# Reviewing nanobody edits against a DUF3658 domain-containing protein

The target, a DUF3658 domain-containing protein from Geobacteraceae: MTKKEEFQSDQPMTPEQRRMVDQLSERDIKEMDQALLSNASSEWCQVARIVTTTMIELDNGRGLPNVYFAERIEHLVREGVLESKEDLTRTRVSEVRFKTK

The starting nanobody (VHH): QVQLVESGGGLVQAGDSLRLSCAASGRTYRFQSDGWFRQALGKEREFVAVINWKGRLIYYTDSVKGRFTISRDNAKNTVYLQMNSLKPEDTAVYYCARSNEIVIPAELKEGEFDYWGQGTQVTVSS

Structure prediction before any mutation:
């Protein structure tokens, strides 16, 4: 856990950011999840790299915060789509890959 | 709205190579995936290979790893399956398939694909 802070995922969302997230449709969220998954792989990948690449590709015109994208990654881990390198009981997710079964 | 047409099948000897092509026409989807399945006589259709829209996410069934290569040519809207070191066990009808969405390793089954070609026969004699 000697971690450099790779992005500001620890900060709570502002009320304005929360409102933007609350307005997302199921289609918006699905598109974001697919974009995140398109930047993952079967090899271990840093979450920060996946998030940054995805935000650039989507031209994050809504101004959604990187912490929300990181939360979507954690959701995909909980759903069993991705797996995390870290033990979830010990630290936040820093590296992920596709769960191969 | 999507049509997939396979070609390149035929009768070959064990050890030979074949290249299958899947020409696609119609609508494209941002996160689409293209794959190959095969069905041997009397068996269920099985997954062979898939390539996701960016060409980075490629998966193969274990029995073809190292022998088959999936690729795509976006300019021609065509997906290929290069089949080397063919074995009699590879004899099957090969189907091209497209999913409107990204396909992940846990979802490599026919139910996850939205469009299908008519199939091309590959027969490998010993």
């Amino acid at each position: 856990m000697t971690k450099k802070e790779e992005f500001q995922s620890d900060q709570p969302m502002t009320p304005e950011q929360r409102r933007m997230v609350d307005q997302l449709s199921e289609r918006d969220i699905k598109e974001m999840d697919q974009a995140l998954l398109s930047n993952a792989s079967s090899e271990w990948c840093q979450v920060a790299r996946i998030v940054t690449t995805t935000m650039i590709e989507l031209d994050n015109g809504r101004g959604l915060p990187n912490v929300y994208f990181a939360e979507r990654i954690e959701h995909l881990v909980r759903e069993g789509v991705l797996e995390s390198k870290e033990d979830l009981t010990r630290t936040r997710v820093s590296e992920v890959r596709f769960k191969t079964k | 709205q999507v049509q997939l047409v396979e070609s390149g099948g035929g009768l070959v000897q064990a050890g030979d190579s074949l290249r299958l092509s899947c020409a696609a026409s119609g609508r494209t989807y941002r996160f689409q995936s293209d794959g190959w399945f095969r069905q041997a006589l009397g068996k269920e259709r099985e997954f062979v290979a898939v390539i996701n829209w960016k060409g980075r996410l490629i998966y193969y069934t274990d029995s073809v790893k190292g022998r088959f290569t999936i690729s795509r040519d976006n300019a021609k809207n065509t997906v290929y399956l290069q089949m080397n070191s063919l074995k009699p066990e590879d004899t099957a009808v090969y189907y091209c398939a497209r999913s409107n969405e990204i396909v992940i390793p846990a979802e490599l089954k026919e139910g996850e694909f939205d469009y299908w070609g008519q199939g091309t026969q590959v027969t490998v004699s010993s």

The site spanned a target helix from Lys30 to Asn39, the following loop, and nearby Glu57, Val81 and Phe98. At the start, the binder's CDR1 lay against the helix, CDR2 reached Ser38, Asn39, Glu57 and Phe98, and CDR3 bridged the helix and the Val81/Phe98 patch.

All structures and outcomes here were predicted, and none was measured. Residues are numbered sequentially along each chain, without an antibody numbering scheme. Each mutant was compared with its parent, the best design up to that point.

## 1. Arg56 to Gly

Changing Arg56 to Gly in CDR2 made the design rank better. The arginine had only grazed the target's Ser38 and Asn39, whereas the glycine backbone hydrogen-bonded to Ser41 and Ser42, including a backbone-to-backbone bond with Ser42. Removing a long, charged side chain probably let the loops meet. Binder Tyr59 also reached target Thr100, although Trp53 left target Ser38. This mutant became the parent.

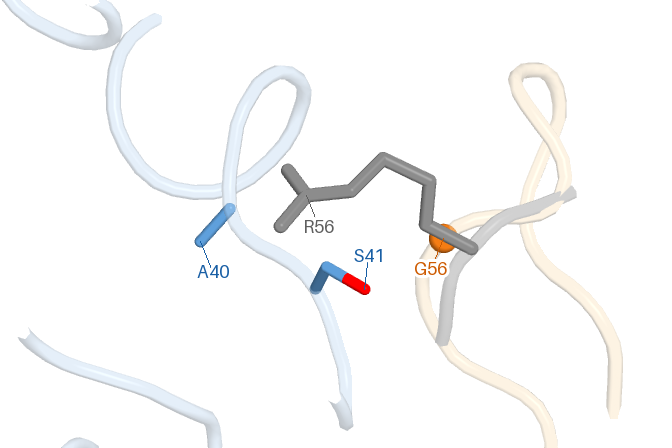
Arg56 to Gly near target Ala40 and Ser41, with the old side chain gray, the new one orange and target residues blue. These views use one predicted model apiece and draw its polar contacts as dashes; a bond that most other predictions lack is treated as absent in the text.

## 2. Gly56 to Asp

With Gly56 changed to Asp, the mutant ranked worse. The hydrogen bonds to target Ser41 and Ser42 vanished, as did the Tyr59 contact, and the aspartate merely brushed target Ser38. A charge may have been hard to accommodate where the backbones met.

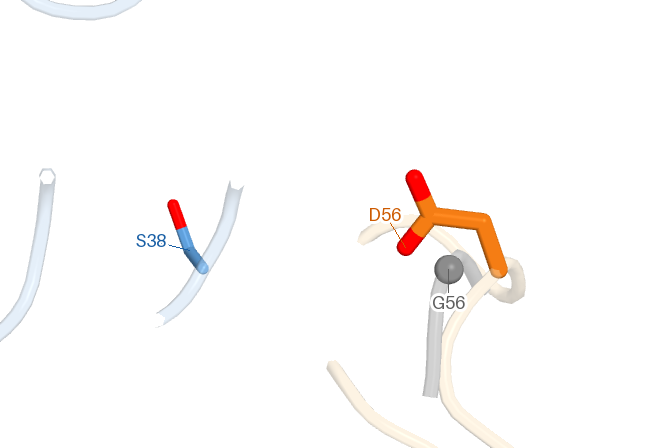
Gly56 to Asp beside target Ser38.

## 3. Leu57 to Tyr and Ala106 to Asp

Leu57 to Tyr in CDR2, together with Ala106 to Asp in CDR3, ranked lower. Tyrosine kept leucine's contact with target Phe98, and aspartate added a salt bridge to target Lys101. However, Gly56 lost its bond to target Ser41, and Ile102 stopped packing against target Gln34. The new charge pair apparently did not compensate, though neither edit could be blamed alone.

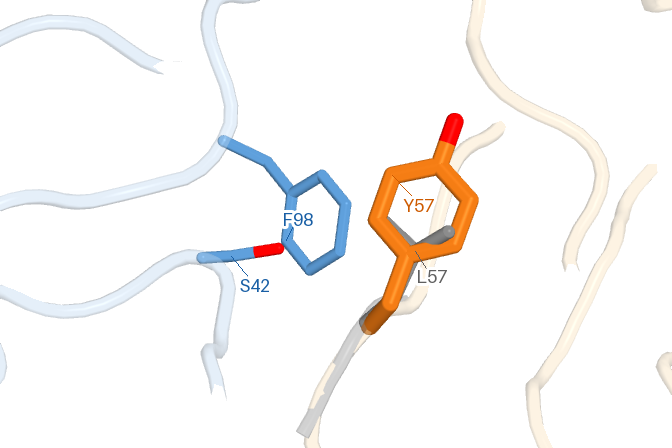
Leu57 to Tyr with target Ser42 and Phe98.

## 4. Phe31 to Met and Gly56 to His

The mutant combining Phe31 to Met in CDR1 with Gly56 to His ranked far worse. Its position on the target could not be modelled with confidence. In the parent, Phe31 had covered target Gln34, Ala35 and Ser38, while Gly56 held the serine loop. Losing the aromatic ring, disturbing the loop, or both could have been responsible.

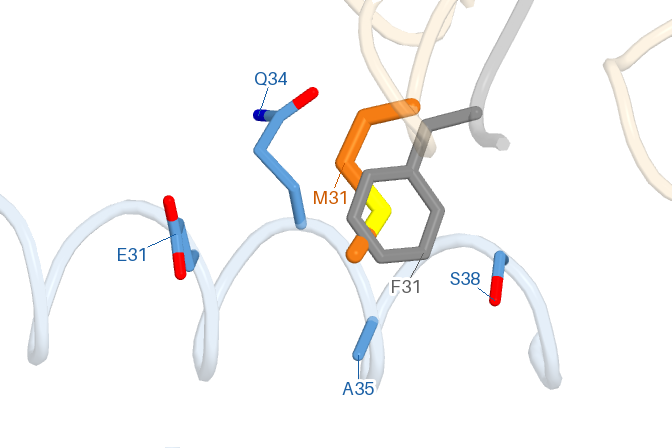
Phe31 to Met with target Glu31, Gln34, Ala35 and Ser38.

## 5. Asn52 to Ser and Leu57 to Glu

Two CDR2 edits, Asn52 to Ser and Leu57 to Glu, lowered the ranking. Position 52 lost its faint contact with target Leu37 and Ser38. The new glutamate abandoned target Phe98 to lie against Ser41 and Ser42, hydrogen-bonding to the latter, while Gly56 lost all its bonds there. Side-chain bonds seemed a poor exchange for backbone pairing and hydrophobic packing.

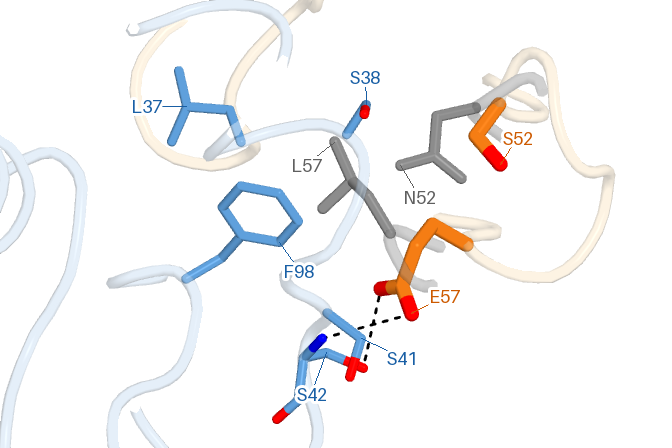
Leu57 to Glu and Asn52 to Ser with target Leu37, Ser38, Ser41, Ser42 and Phe98.

## 6. Arg30 to Ser and Tyr59 to Met

Arg30 to Ser in CDR1 and Tyr59 to Met in CDR2 left the ranking about the same. Serine gave up arginine's salt bridge to target Glu31 and its hydrogen bond to the target's Glu57 backbone, suggesting that neither was essential. Methionine packed against target Thr100 as tyrosine had. The parent stayed.

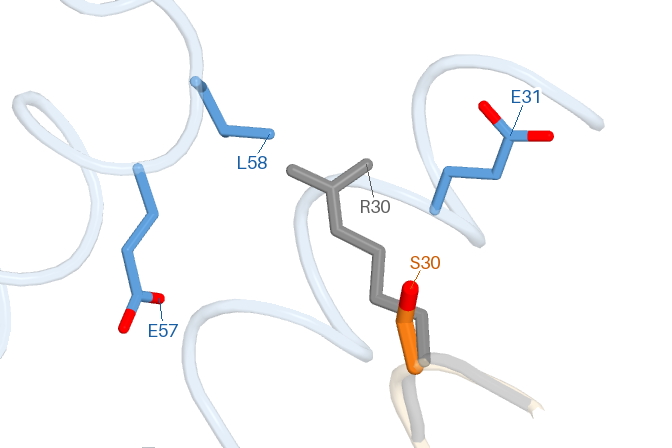
Arg30 to Ser near target Glu31, Glu57 and Leu58.

## 7. Ile102 to Val and Ile104 to Pro

With Ile102 to Val and Ile104 to Pro in CDR3, the mutant ranked higher. Valine kept the backbone hydrogen bond to target Gln34 and the packing against Leu37 and Ser38, but traded Gln34 packing for Phe98. Proline retained target Val81 and also reached Phe98.

Compact hydrophobic side chains probably fitted this patch better, and proline may have stiffened the loop, but their contributions were not separated. Both edits were carried forward, despite the loss of one Gly56 bond to target Ser42.

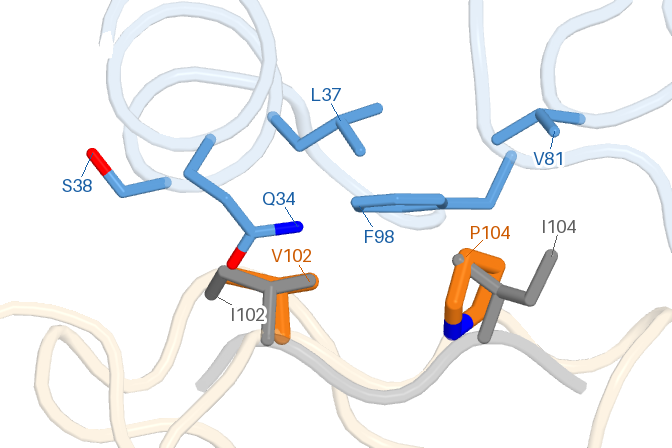
Ile102 to Val and Ile104 to Pro against target Gln34, Leu37, Ser38, Val81 and Phe98.

## 8. Ala106 to Ile and Leu108 to Val

Ala106 to Ile with Leu108 to Val, both in CDR3, ranked far lower. Where alanine had hardly met the target, isoleucine pressed against its Lys99, Thr100 and Lys101. Position 108 had no stable contact before or after. Elsewhere, Gly56 lost its bonds to the serine loop and Phe31 left target Ser38, so the added bulk may have shifted the binder in this parent.

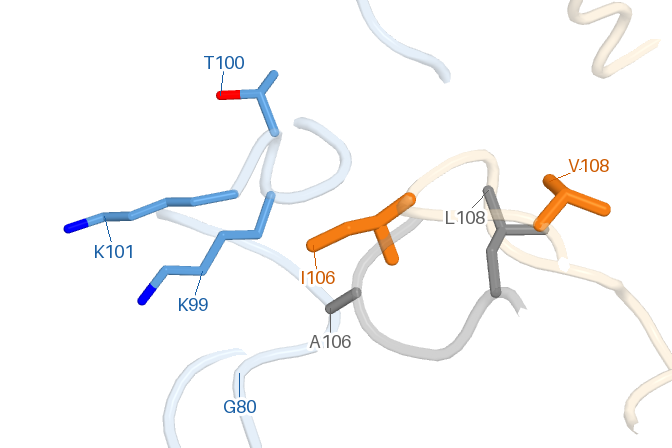
Ala106 to Ile and Leu108 to Val near target Gly80, Lys99, Thr100 and Lys101.

## 9. Arg30 to Pro and Gly56 to Leu

The pairing of Arg30 to Pro and Gly56 to Leu ranked about level with the parent, and was not kept. The salt bridge to target Glu31 again proved dispensable. Leucine preserved the backbone bonds to target Ser41 and Ser42 and packed against Asn39 and Ser41. Position 56 could therefore hold a sizeable side chain with the pairing intact.

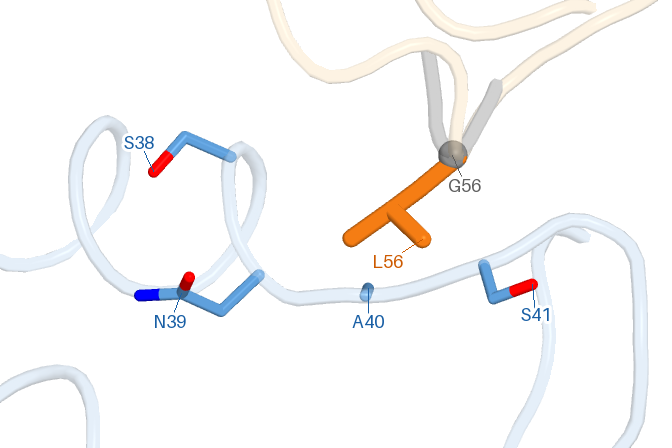
Gly56 to Leu beside target Ser38, Asn39, Ala40 and Ser41.

## 10. Asn52 to Met and Glu101 to Asn

Asn52 to Met in CDR2 and Glu101 to Asn in CDR3 produced a mutant that ranked worse. Methionine only skimmed target Phe98. The new asparagine still lay against target Gln34 but could not keep the salt bridge to Lys30. Binder Gly56 and Ile58 also lost their backbone bonds to the serine loop, which may have mattered more than the missing charge.

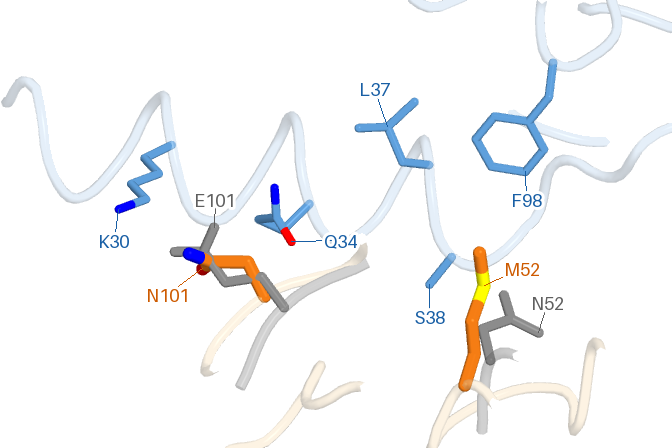
Glu101 to Asn and Asn52 to Met with target Lys30, Gln34, Leu37, Ser38 and Phe98.

## 11. Arg30 to Ile

On its own, Arg30 to Ile left the ranking essentially unchanged. Isoleucine replaced the salt bridge to target Glu31 with glancing contacts at Ser38 and Glu57. This was the clearest sign that the bridge added little, perhaps because water competes well for such charges. The parent retained arginine.

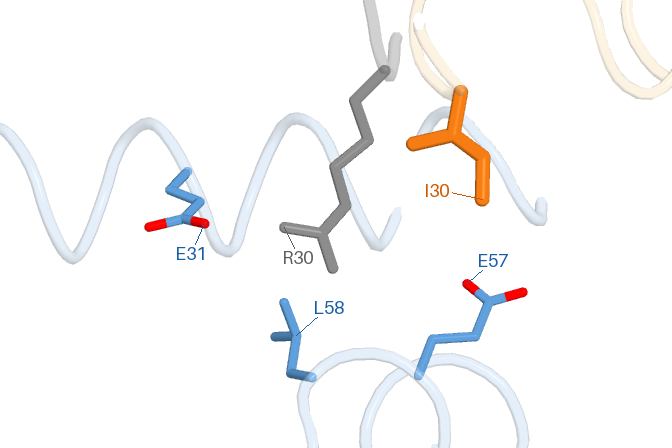
Arg30 to Ile near target Glu31, Glu57 and Leu58.

## 12. Lys54 to Ser

The single CDR2 edit Lys54 to Ser ranked lower. Lysine had hydrogen-bonded to target Asn39 and formed a salt bridge with target Glu57, while the short, neutral serine made no lasting contact. The backbone bonds from Gly56 and Ile58 to the serine loop disappeared too, suggesting that lysine helped hold CDR2 in place.

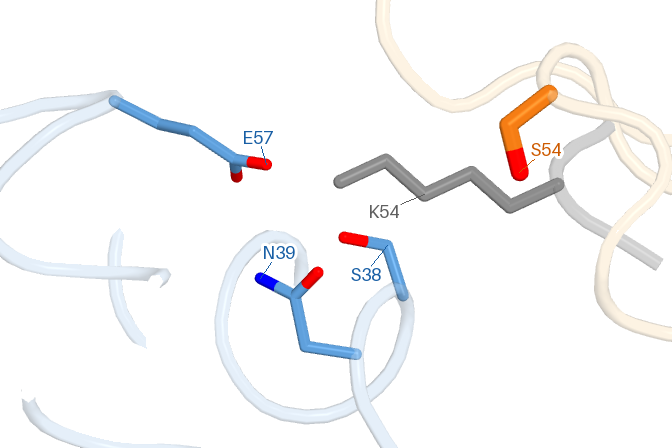
Lys54 to Ser with target Ser38, Asn39 and Glu57.

## 13. Arg30 to Ile and Gly56 to Lys

Combining Arg30 to Ile with Gly56 to Lys made the design rank worse. Neither new residue held a stable contact, Ile58 lost its bond to target Ser42, and Tyr59 left target Thr100. Since Ile30 alone had been neutral, lysine was the likely cause. Like arginine and aspartate, it put a charge at position 56 and lacked the backbone pairing.

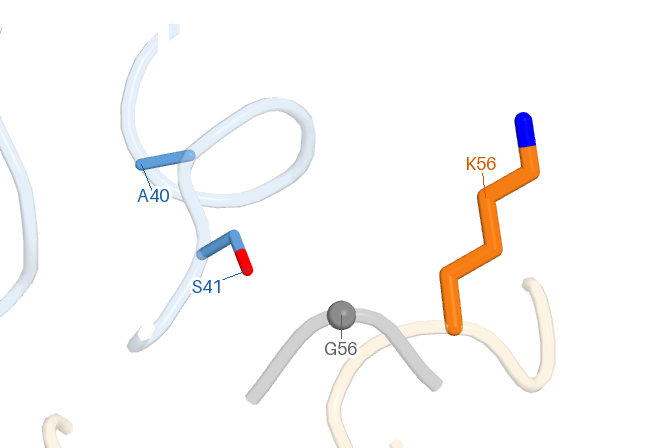
Gly56 to Lys near target Ala40 and Ser41.

## 14. Gln32 to Leu and Glu107 to Arg

Gln32 to Leu in CDR1, alongside Glu107 to Arg in CDR3, ranked better. Position 32 had no stable target contact in either form. Arginine packed against target Val81, which glutamate had only grazed, plausibly using its longer aliphatic stem. Gly56 also regained a bond to target Ser42. An indirect contribution from leucine could not be excluded, and both edits entered the parent.

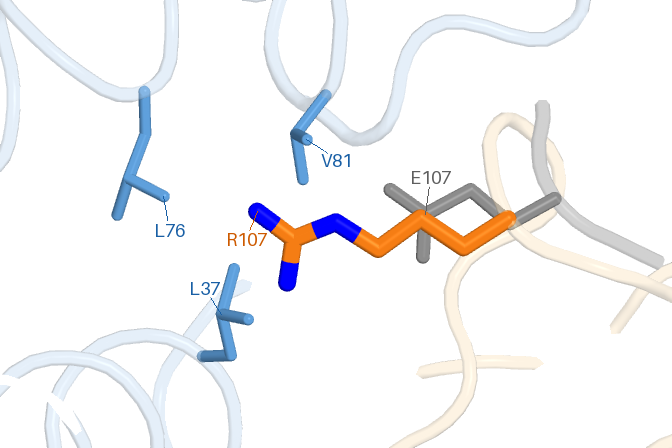
Glu107 to Arg near target Leu37, Leu76 and Val81.

## 15. Glu101 to Arg and Ala106 to Ile

The ranking barely moved with Glu101 to Arg and Ala106 to Ile. Arginine lost the salt bridge to target Lys30 and most of the contact with Gln34, while isoleucine settled against target Gly80 and Val81. Either the changes offset each other or both mattered little. Neither was kept.

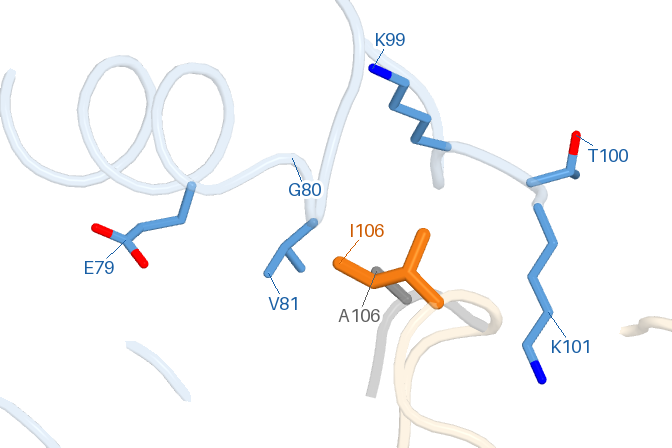
Ala106 to Ile near target Gly80, Val81 and Lys99 to Lys101.

## 16. Arg30 to Ile and Leu108 to Val

Arg30 to Ile plus Leu108 to Val ranked much like the parent. Isoleucine again gave up the bridge to target Glu31, which Phe31 now touched. Valine gained a backbone hydrogen bond to target Lys101, where leucine had made no stable contact. The exchange brought no net benefit, and the parent stood.

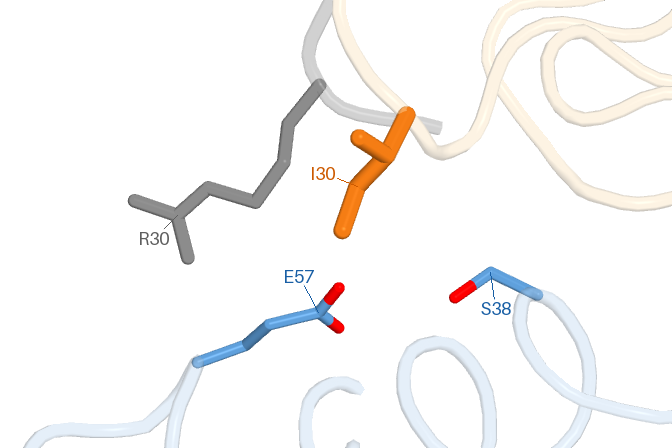
Arg30 to Ile beside target Ser38 and Glu57.

## 17. Ala106 to Ile and Leu108 to Val

Repeated on the current parent, Ala106 to Ile and Leu108 to Val ranked about the same as that parent. Isoleucine now packed against target Gly80 and Val81, and valine's backbone bonded to target Lys101. The same pair had ranked far lower in mutant 8, so Leu32, Arg107 or both apparently changed how it was accommodated. The edits were not carried forward.

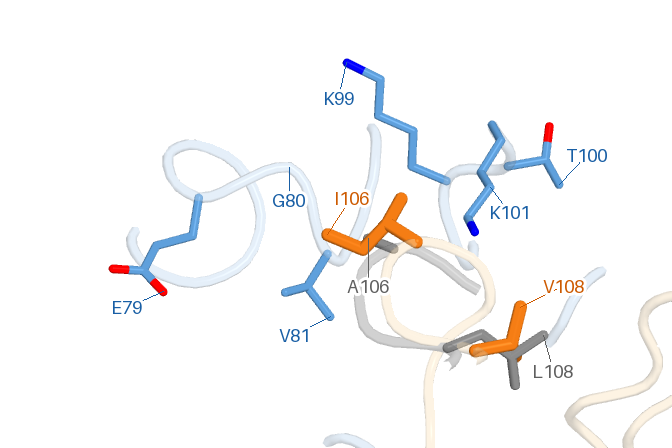
Ala106 to Ile and Leu108 to Val near target Gly80, Val81 and Lys99 to Lys101.

## The final design

Mutant 14 was the best overall, ranking far better than the start with a confidently predicted interface. It carried Gln32 to Leu, Arg56 to Gly, Ile102 to Val, Ile104 to Pro and Glu107 to Arg.

Its sequence: QVQLVESGGGLVQAGDSLRLSCAASGRTYRFLSDGWFRQALGKEREFVAVINWKGGLIYYTDSVKGRFTISRDNAKNTVYLQMNSLKPEDTAVYYCARSNEVVPPARLKEGEFDYWGQGTQVTVSS

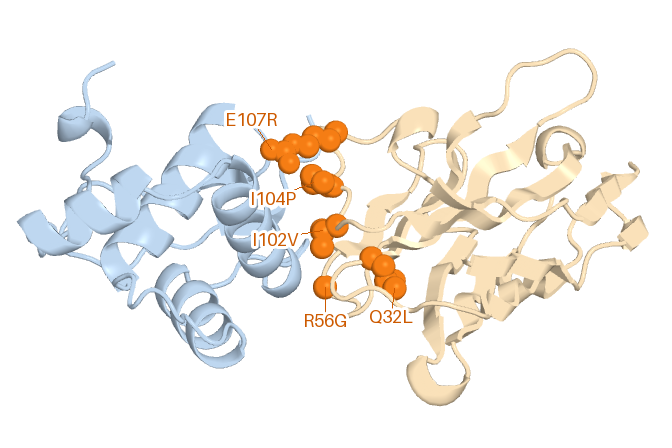
The final complex, with the target pale blue, the binder pale orange and side chains that differ from the start as orange spheres.

## What this target wants from a binder

The predictions favored CDR2 backbone bonds from positions 56 and 58 to target Ser41 and Ser42, supported by Lys54 reaching target Asn39 and Glu57. Glycine suited position 56, and leucine was tolerated. Charged residues there, or shortening Lys54 to serine, were disfavored.

They also favored hydrophobic cover over the target's Leu37, Val81 and Phe98, supplied by binder Leu57, compact Val102, Pro104 and Pro105, and probably the stem of Arg107. Phe31 covered the target helix and seemed prudent to retain, although it was never edited alone.

Position 30 was permissive, the salt bridge from Glu101 was of uncertain value, and the effect of bulk at 106 appeared to depend on the parent. Above all, the predictions argued against gaining new contacts at the expense of the CDR2 backbone pairing.